# Minibinder design against an Activator of Hsp90 ATPase 1 family protein

The binder covered a face of the target made of strands and their flanking loops, where aromatic and aliphatic side chains lie among charged ones. The target was an Activator of Hsp90 ATPase 1 family protein from the Parcubacteria group, possibly a single domain of it. The binder had 67 residues and three helices.

Target sequence: MPNRVIHFEIPAEDPEKIVKFYQEVFDWKIKRWEDQDYWLVDNGKMGEYGIGGAIYKKDWMTTVVNTVGVDDVDAYVEKVKAAGGELVRGPMEIPKVGRHAVLKDPEGTLFGIIKPLPM

Starting binder: NIFLPFGLRFFDLLEKGAKEAEDFLAAFKKSVKNHPDDEFYQEYTPEEIQEFIDELEKVIEDYKKNQ

Predicted starting complex, target first:
Amino acid sequence: MPNRVIHFEIPAEDPEKIVKFYQEVFDWKIKRWEDQDYWLVDNGKMGEYGIGGAIYKKDWMTTVVNTVGVDDVDAYVEKVKAAGGELVRGPMEIPKVGRHAVLKDPEGTLFGIIKPLPM
Amino acid sequence: NIFLPFGLRFFDLLEKGAKEAEDFLAAFKKSVKNHPDDEFYQEYTPEEIQEFIDELEKVIEDYKKNQ
């Protein structure tokens, strides 16, 4: 696992407005899931540059959250803590997805780490 | 792959409380029932989708027991 960002989340006060912005400026492929305030961003297929994400109604998460893929979540939680970060949630297993944790960097910016299940 | 983004959002909503996560999961269950051929679900077997739902319901149950 090359420890790269594999997913992003954009919380927004007005998600429809923000979705329209990214569609208009960058032609992002964004699809609303049902009638919910929750949109999925498809920025490429396997073997292409780009990562996917989600845009949704702002609540607990108030800033962009990047999720880094790692090969050992528990080990990286300890590395983050040793480097001045903080564990916020987890680690926990997300069914069918992998082991995930939410953390803060030394300036309090939220990010995630995940060990995905094999594809 | 809807499991990744949906799963992340589900656990985020659970921080607000069981109700928010329950409502989000209920919408997922309704969507799968009403639109089983939707492109969001085409990567998975019906069994995989049902297992995902069952596991998340179990997460909600465990959350409520530990409140």

All structures and outcomes here were computed, and none was measured. Each mutant was made from the current lead, initially the starting binder, and compared with it.

## Mutant 1

F3W + L4K + F28V decreased predicted affinity. On helix 1, Lys4 kept the leucine's contacts with target His7 and Val97 and added a hydrogen bond to the backbone of target Ile6. Binder Trp3 and Val28 kept their predecessors' partners, so the contacts offered no clear explanation.

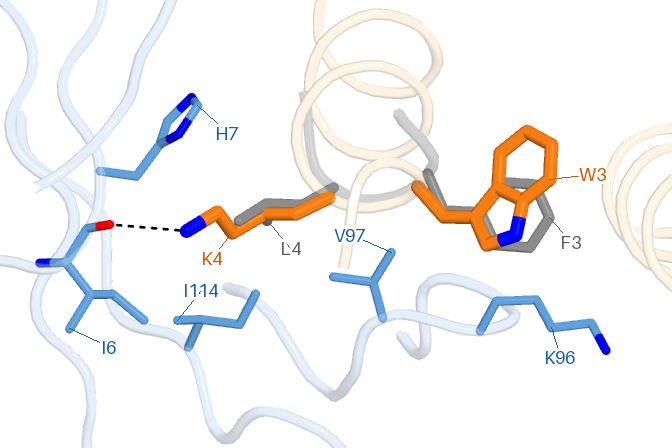
L4K and F3W near target Ile6, His7, Lys96 and Val97, with old side chains gray, new ones orange and target residues blue. In every panel, a dashed line is a polar contact in that particular model; the text goes by what most predictions agree on, which may be fewer bonds.

## Mutant 2

L8Y came out behind in the prediction. The helix 1 leucine had rested against target His7 and His100, but the mutant could not be placed reliably. Tyrosine may have been too bulky there.

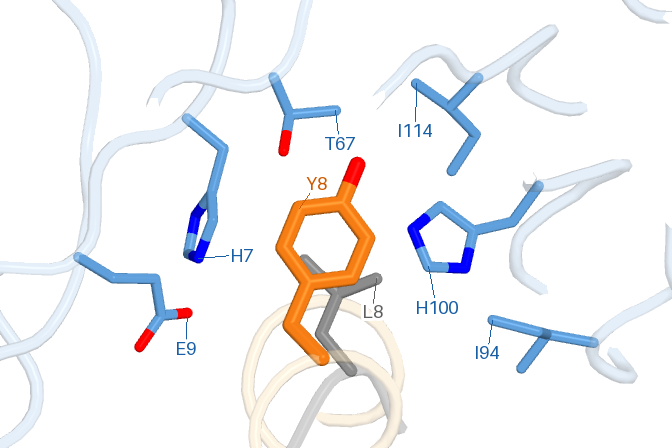
L8Y beside target His7, Thr67 and His100.

## Mutant 3

N1S + L8I + D12Q gave a predicted gain and became the current lead. Binder Asp12 had paired with target Arg89 but lay close to target Asp59. Neutral Gln12 gave up the pairing, escaped the like charge and hydrogen-bonded to target Glu9, Tyr56 and Trp60, plausibly a good trade. Binder Ile8 retained target His100, while position 1 still had no stable contact.

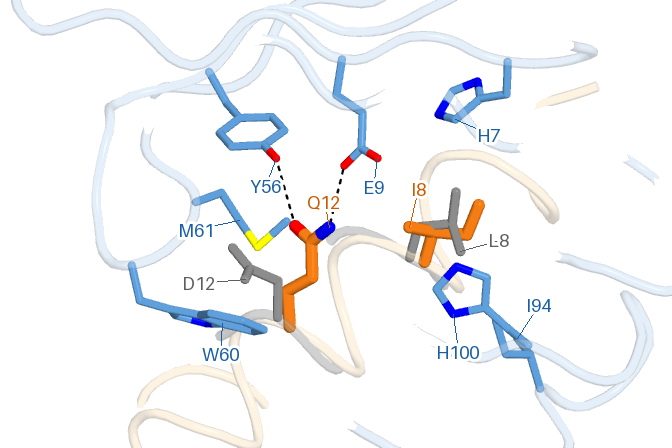
D12Q and L8I with target Glu9, Tyr56, Trp60 and His100.

## Mutant 4

I2F + I8R + Q12Y + F24L scored below the current lead in the prediction. Binder Arg8 formed a salt bridge with target Glu9, but Tyr12 lacked glutamine's hydrogen bonds to target Tyr56 and Trp60. Binder Leu24 lost target Tyr38, and Phe2 kept the same partners. The losses may have outweighed the new bridge.

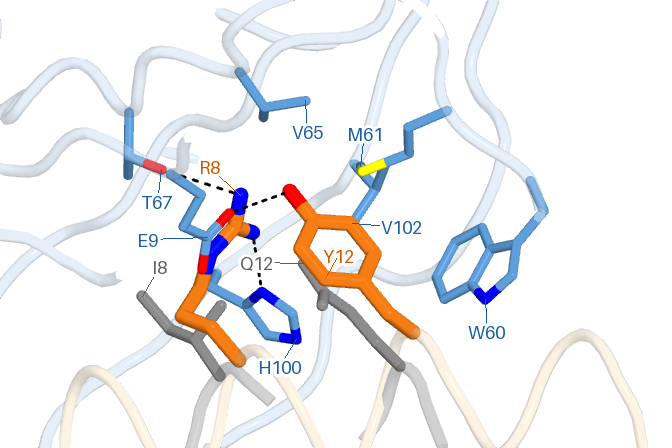
Q12Y and I8R with target Glu9, Trp60, Thr67 and His100.

## Mutant 5

S31D increased predicted affinity and was carried forward. On helix 2, serine had hydrogen-bonded to target Glu34. Aspartate instead formed a salt bridge with target Lys31 and lay against target Trp33. Complementing the lysine's charge probably drove the gain.

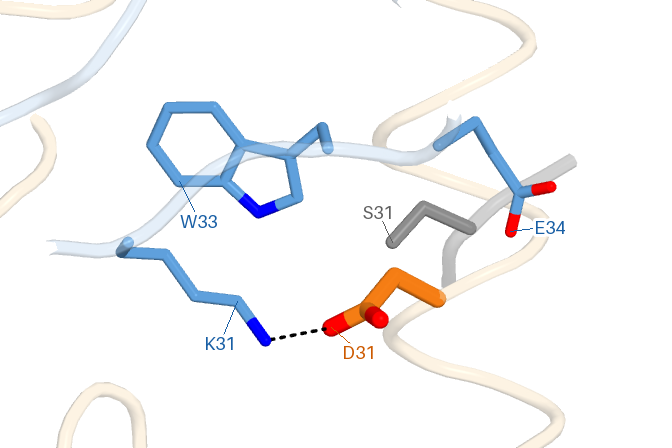
S31D with target Lys31, Trp33 and Glu34.

## Mutant 6

E15V + F40L + Y44Q + E55D came out ahead in the prediction and became the current lead. On helix 3, Asp55 added a salt bridge to target Lys96, while on helix 1, Val15 still touched target Arg89 without glutamate's charge pairing. The binder's loop residue Leu40 kept target Lys31, Leu40 and Asp42 but released Lys29 and Ile30. Position 44 stayed off the interface. No single edit could be credited.

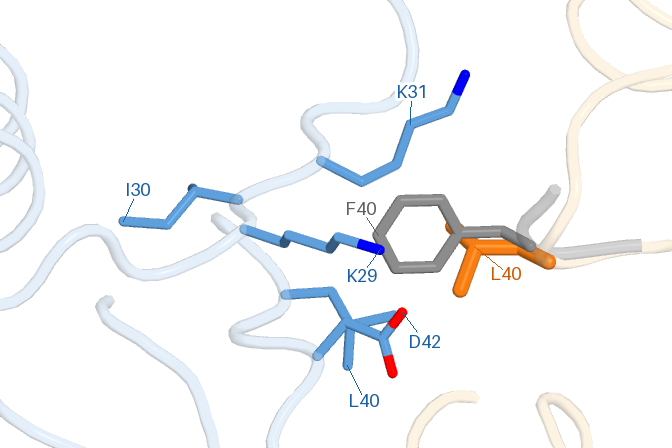
F40L with target Lys29, Ile30, Lys31, Leu40 and Asp42.

## Mutant 7

R9L + F24L + F52L brought a large predicted loss. Binder Leu9 kept target Tyr38 and added Trp33, but Leu24 left both rings, and Leu52 lost target Val97. The smaller leucines probably could not span the surface that the phenylalanines had covered.

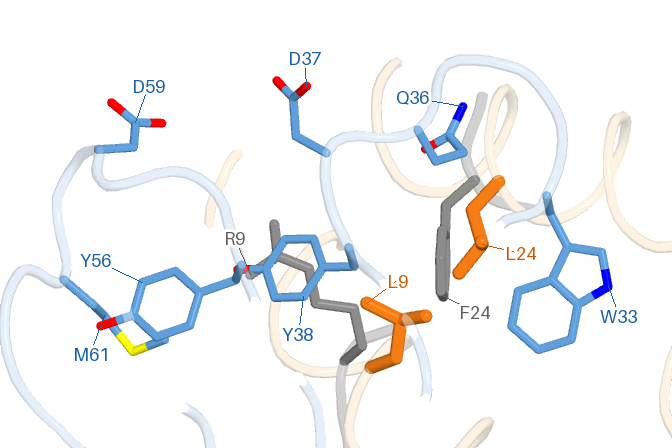
R9L and F24L near target Trp33, Gln36 and Tyr38.

## Mutant 8

D31S was predicted to be very harmful. Restoring serine recovered the hydrogen bond to target Glu34 but removed the salt bridge to target Lys31 and the contact with Trp33. This suggested that aspartate's interactions were worth its proximity to the acidic Glu34.

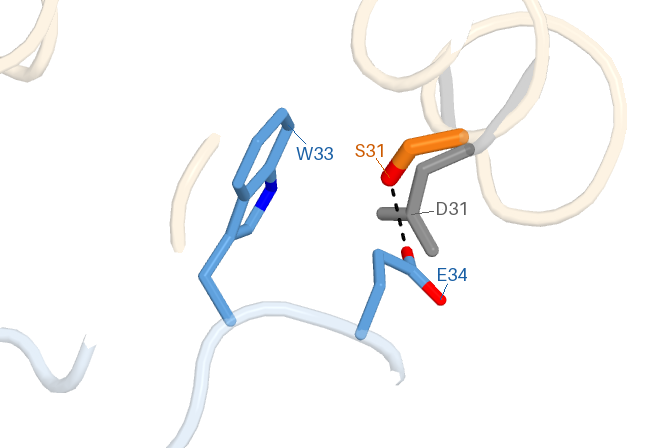
D31S near target Trp33 and Glu34, with the old binder laid onto the new pose.

## Mutant 9

With A27L + D38E + F52L, predicted affinity decreased sharply. Binder Ala27 had nestled against target Trp33, Glu34 and Gln36; leucine touched Asp35 and Gln36 instead, perhaps for lack of room. The binder's loop residue Glu38 did not keep aspartate's salt bridge to target Lys31, and Leu52 again lost target Val97.

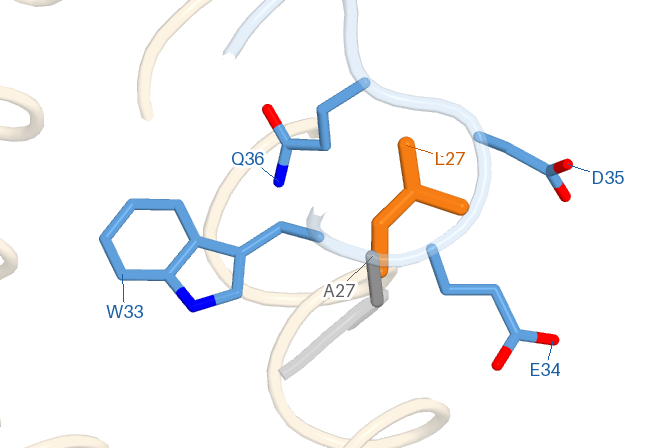
A27L with target Trp33, Glu34, Asp35 and Gln36.

## Mutant 10

F3Y + P5K + D31L scored far below the current lead in the prediction. Binder Pro5 had touched target Leu40 and made a backbone hydrogen bond to target Tyr38. Lysine exchanged these for a bond to the backbone of target Val41. Binder Leu31 could not pair with target Lys31, while Tyr3 stayed on target Lys96. Either loss could have contributed.

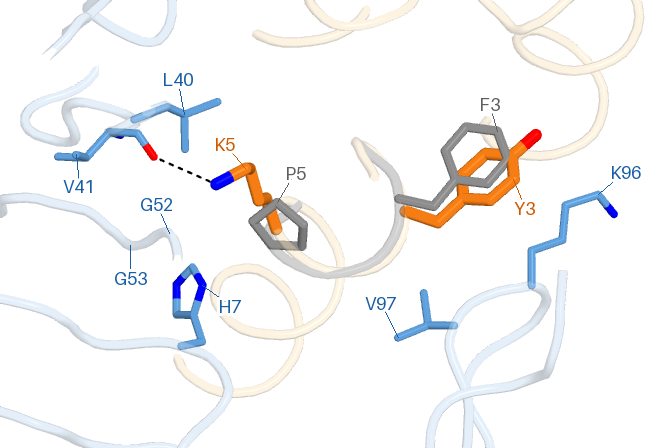
P5K and F3Y near target Leu40, Val41 and Lys96.

## Mutant 11

L4F produced a steep predicted loss. Leucine had only grazed the target, whereas phenylalanine pressed against target Ile6, His7, Val97 and Ile114. Meanwhile binder Ile8 lost target Thr67 and Ile114, and binder Leu14 lost target Met92. The ring may have gained its contacts by displacing helix 1.

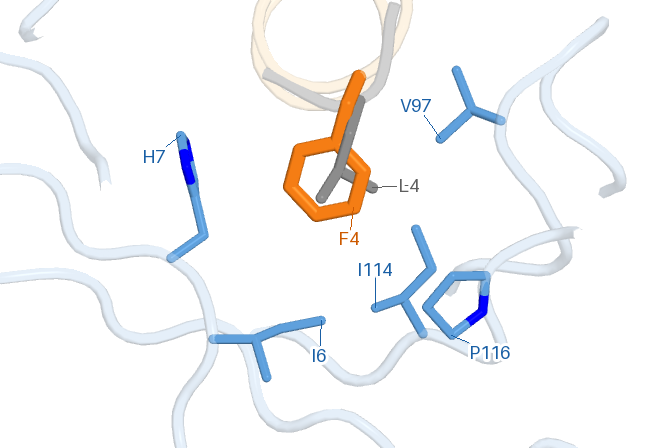
L4F with target Ile6, His7, Val97 and Ile114.

## Mutant 12

Y41F came out far behind in the prediction. This binder loop tyrosine had hydrogen-bonded to target Trp33, which phenylalanine scarcely reached. Binder Ala27 also lost that tryptophan. The hydroxyl probably helped hold this region in place.

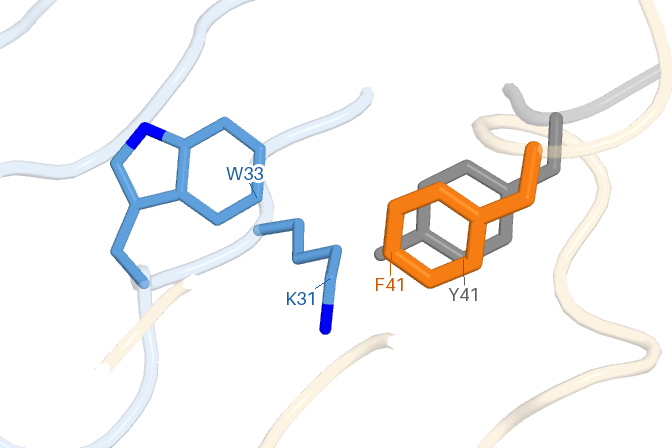
Y41F beside target Lys31 and Trp33.

## Mutant 13

F6Y + F28H + D31E + E39D was predicted to be strongly harmful. Binder Tyr6 and His28 stayed on target Trp33, but the longer Glu31 lost its bridge to target Lys31, and the shorter Asp39 lost its bridge to target Lys29. Keeping the charges was apparently not enough.

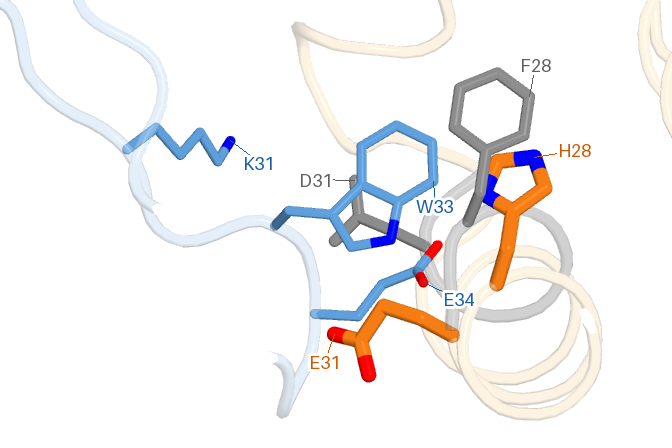
D31E and F28H with target Lys31, Trp33 and Glu34.

## Mutant 14

F3Y + I8V + F28Y + D31E greatly decreased predicted affinity. This time binder Glu31 did pair with target Lys31, and Tyr3 added target Val97. However, the smaller Val8 lost target Thr67 and Ile114, and binder positions 28 and 31 both left target Trp33. Poorer packing was a plausible cause.

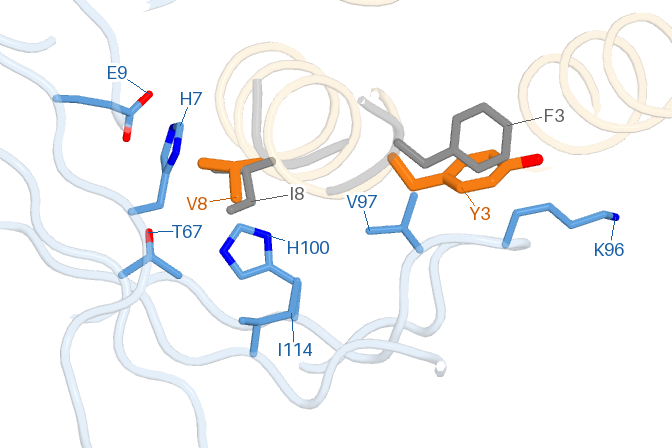
I8V and F3Y with target Thr67, Lys96, Val97 and Ile114.

## Mutant 15

For R9E + F28L + E39N, the predicted loss was large. The binder's new glutamate still touched target Tyr38 but brought a negative charge close to the target's own Glu9, where repulsion was likely. Neutral Asn39 gave up the bridge to target Lys29, while Leu28 remained on target Trp33.

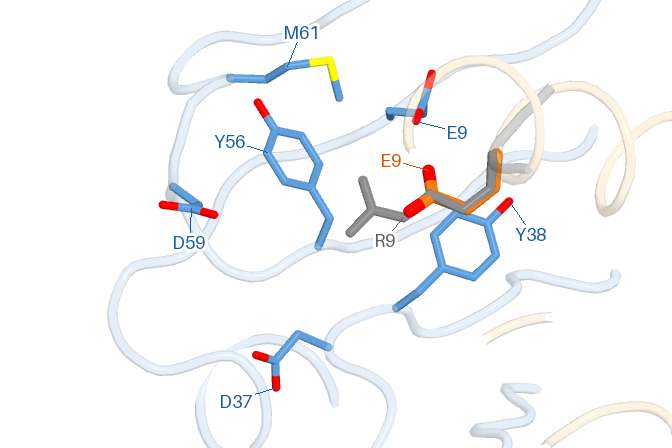
R9E with target Glu9, Tyr38 and Asp59.

## Mutant 16

F3L + L14A + F24L + L40V fell far behind in the prediction. Every edit shrank a hydrophobic side chain. Binder Leu3 only brushed target Lys96, Ala14 lost target Met92, Leu24 lost target Trp33 and Tyr38, and Val40 lost target Leu40. The thinner packing probably added up.

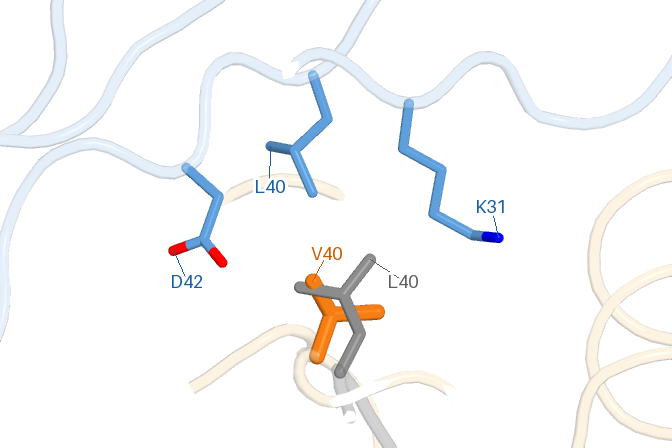
L40V with target Lys31, Leu40 and Asp42.

## Mutant 17

G7E decreased predicted affinity substantially. The helix 1 glycine had made only faint contact with target Ile94 and Val97. Glutamate lay against both, and binder Ile8 lost target Ile114. A charged side chain probably fitted poorly against this nonpolar patch.

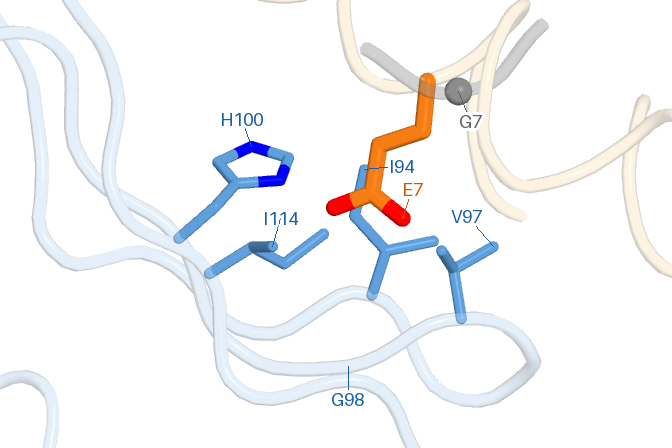
G7E with target Ile94, Val97 and Ile114.

## Mutant 18

F11V + D23E + D31A scored well below the current lead in the prediction. Binder Phe11 had spread across target Arg89, Gly90, Met92, Ile94, His100 and Val102; valine no longer reached Gly90 or Val102. Binder Ala31 also lacked the bridge to target Lys31, so either edit could have been responsible. Position 23 lost only a marginal contact with target Gln36.

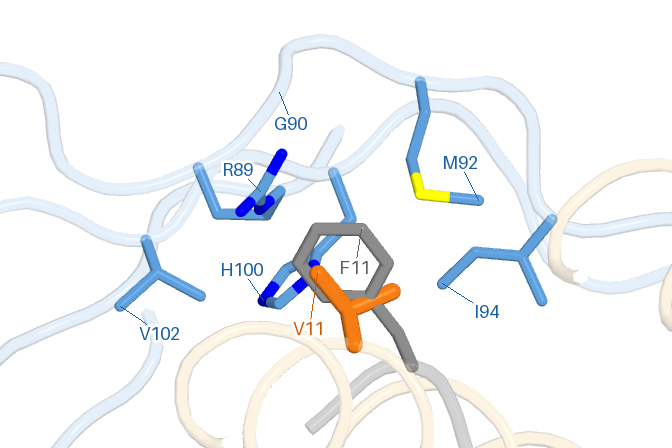
F11V with target Gly90, Met92, Ile94, His100 and Val102.

## Final design

Mutant 6 was the best overall, carrying N1S + L8I + D12Q + E15V + S31D + F40L + Y44Q + E55D. Its predicted affinity was far above that of the starting binder, and its interface was modelled with confidence.

Final binder: SIFLPFGIRFFQLLVKGAKEAEDFLAAFKKDVKNHPDDELYQEQTPEEIQEFIDDLEKVIEDYKKNQ

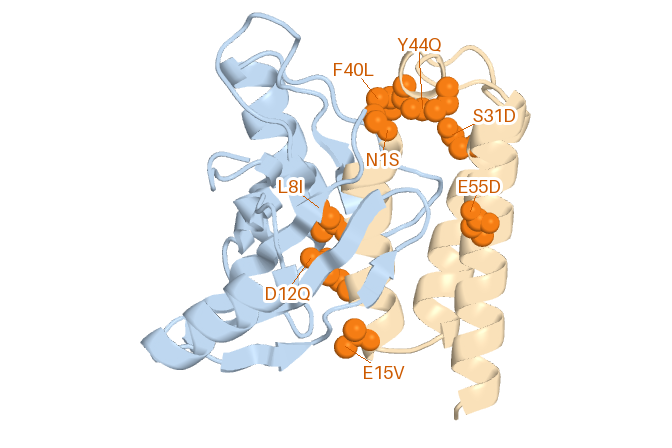
The final complex, with the target pale blue, the binder pale orange and side chains that differ from the start as orange spheres.

## What the target wants

On helix 1, the predictions favored Ile8 against target His7, Thr67, His100 and Ile114, a broad ring at position 11 over target Met92 and Val102, and neutral, polar Gln12 toward target Glu9. Around target Trp33, they favored binder Phe24 and Phe28, a small Ala27 and the hydroxyl of Tyr41. Binder Pro5 met target Tyr38 and Leu40, and Phe52 covered target Lys96 and Val97.

The target's lysines were best met by acids: binder Asp31 and Asp38 at Lys31, Glu39 at Lys29, and Asp55 at Lys96. The clearest support was for Asp31 and Tyr41, each tested alone; most other preferences were inferred from combined edits.

The predictions argued against phenylalanine at binder position 4, glutamate at 7 and tyrosine at 8, and less directly against an acid at 9 or smaller side chains at the packed hydrophobic positions. New contacts did not assure a predicted gain, especially when established ones were lost elsewhere.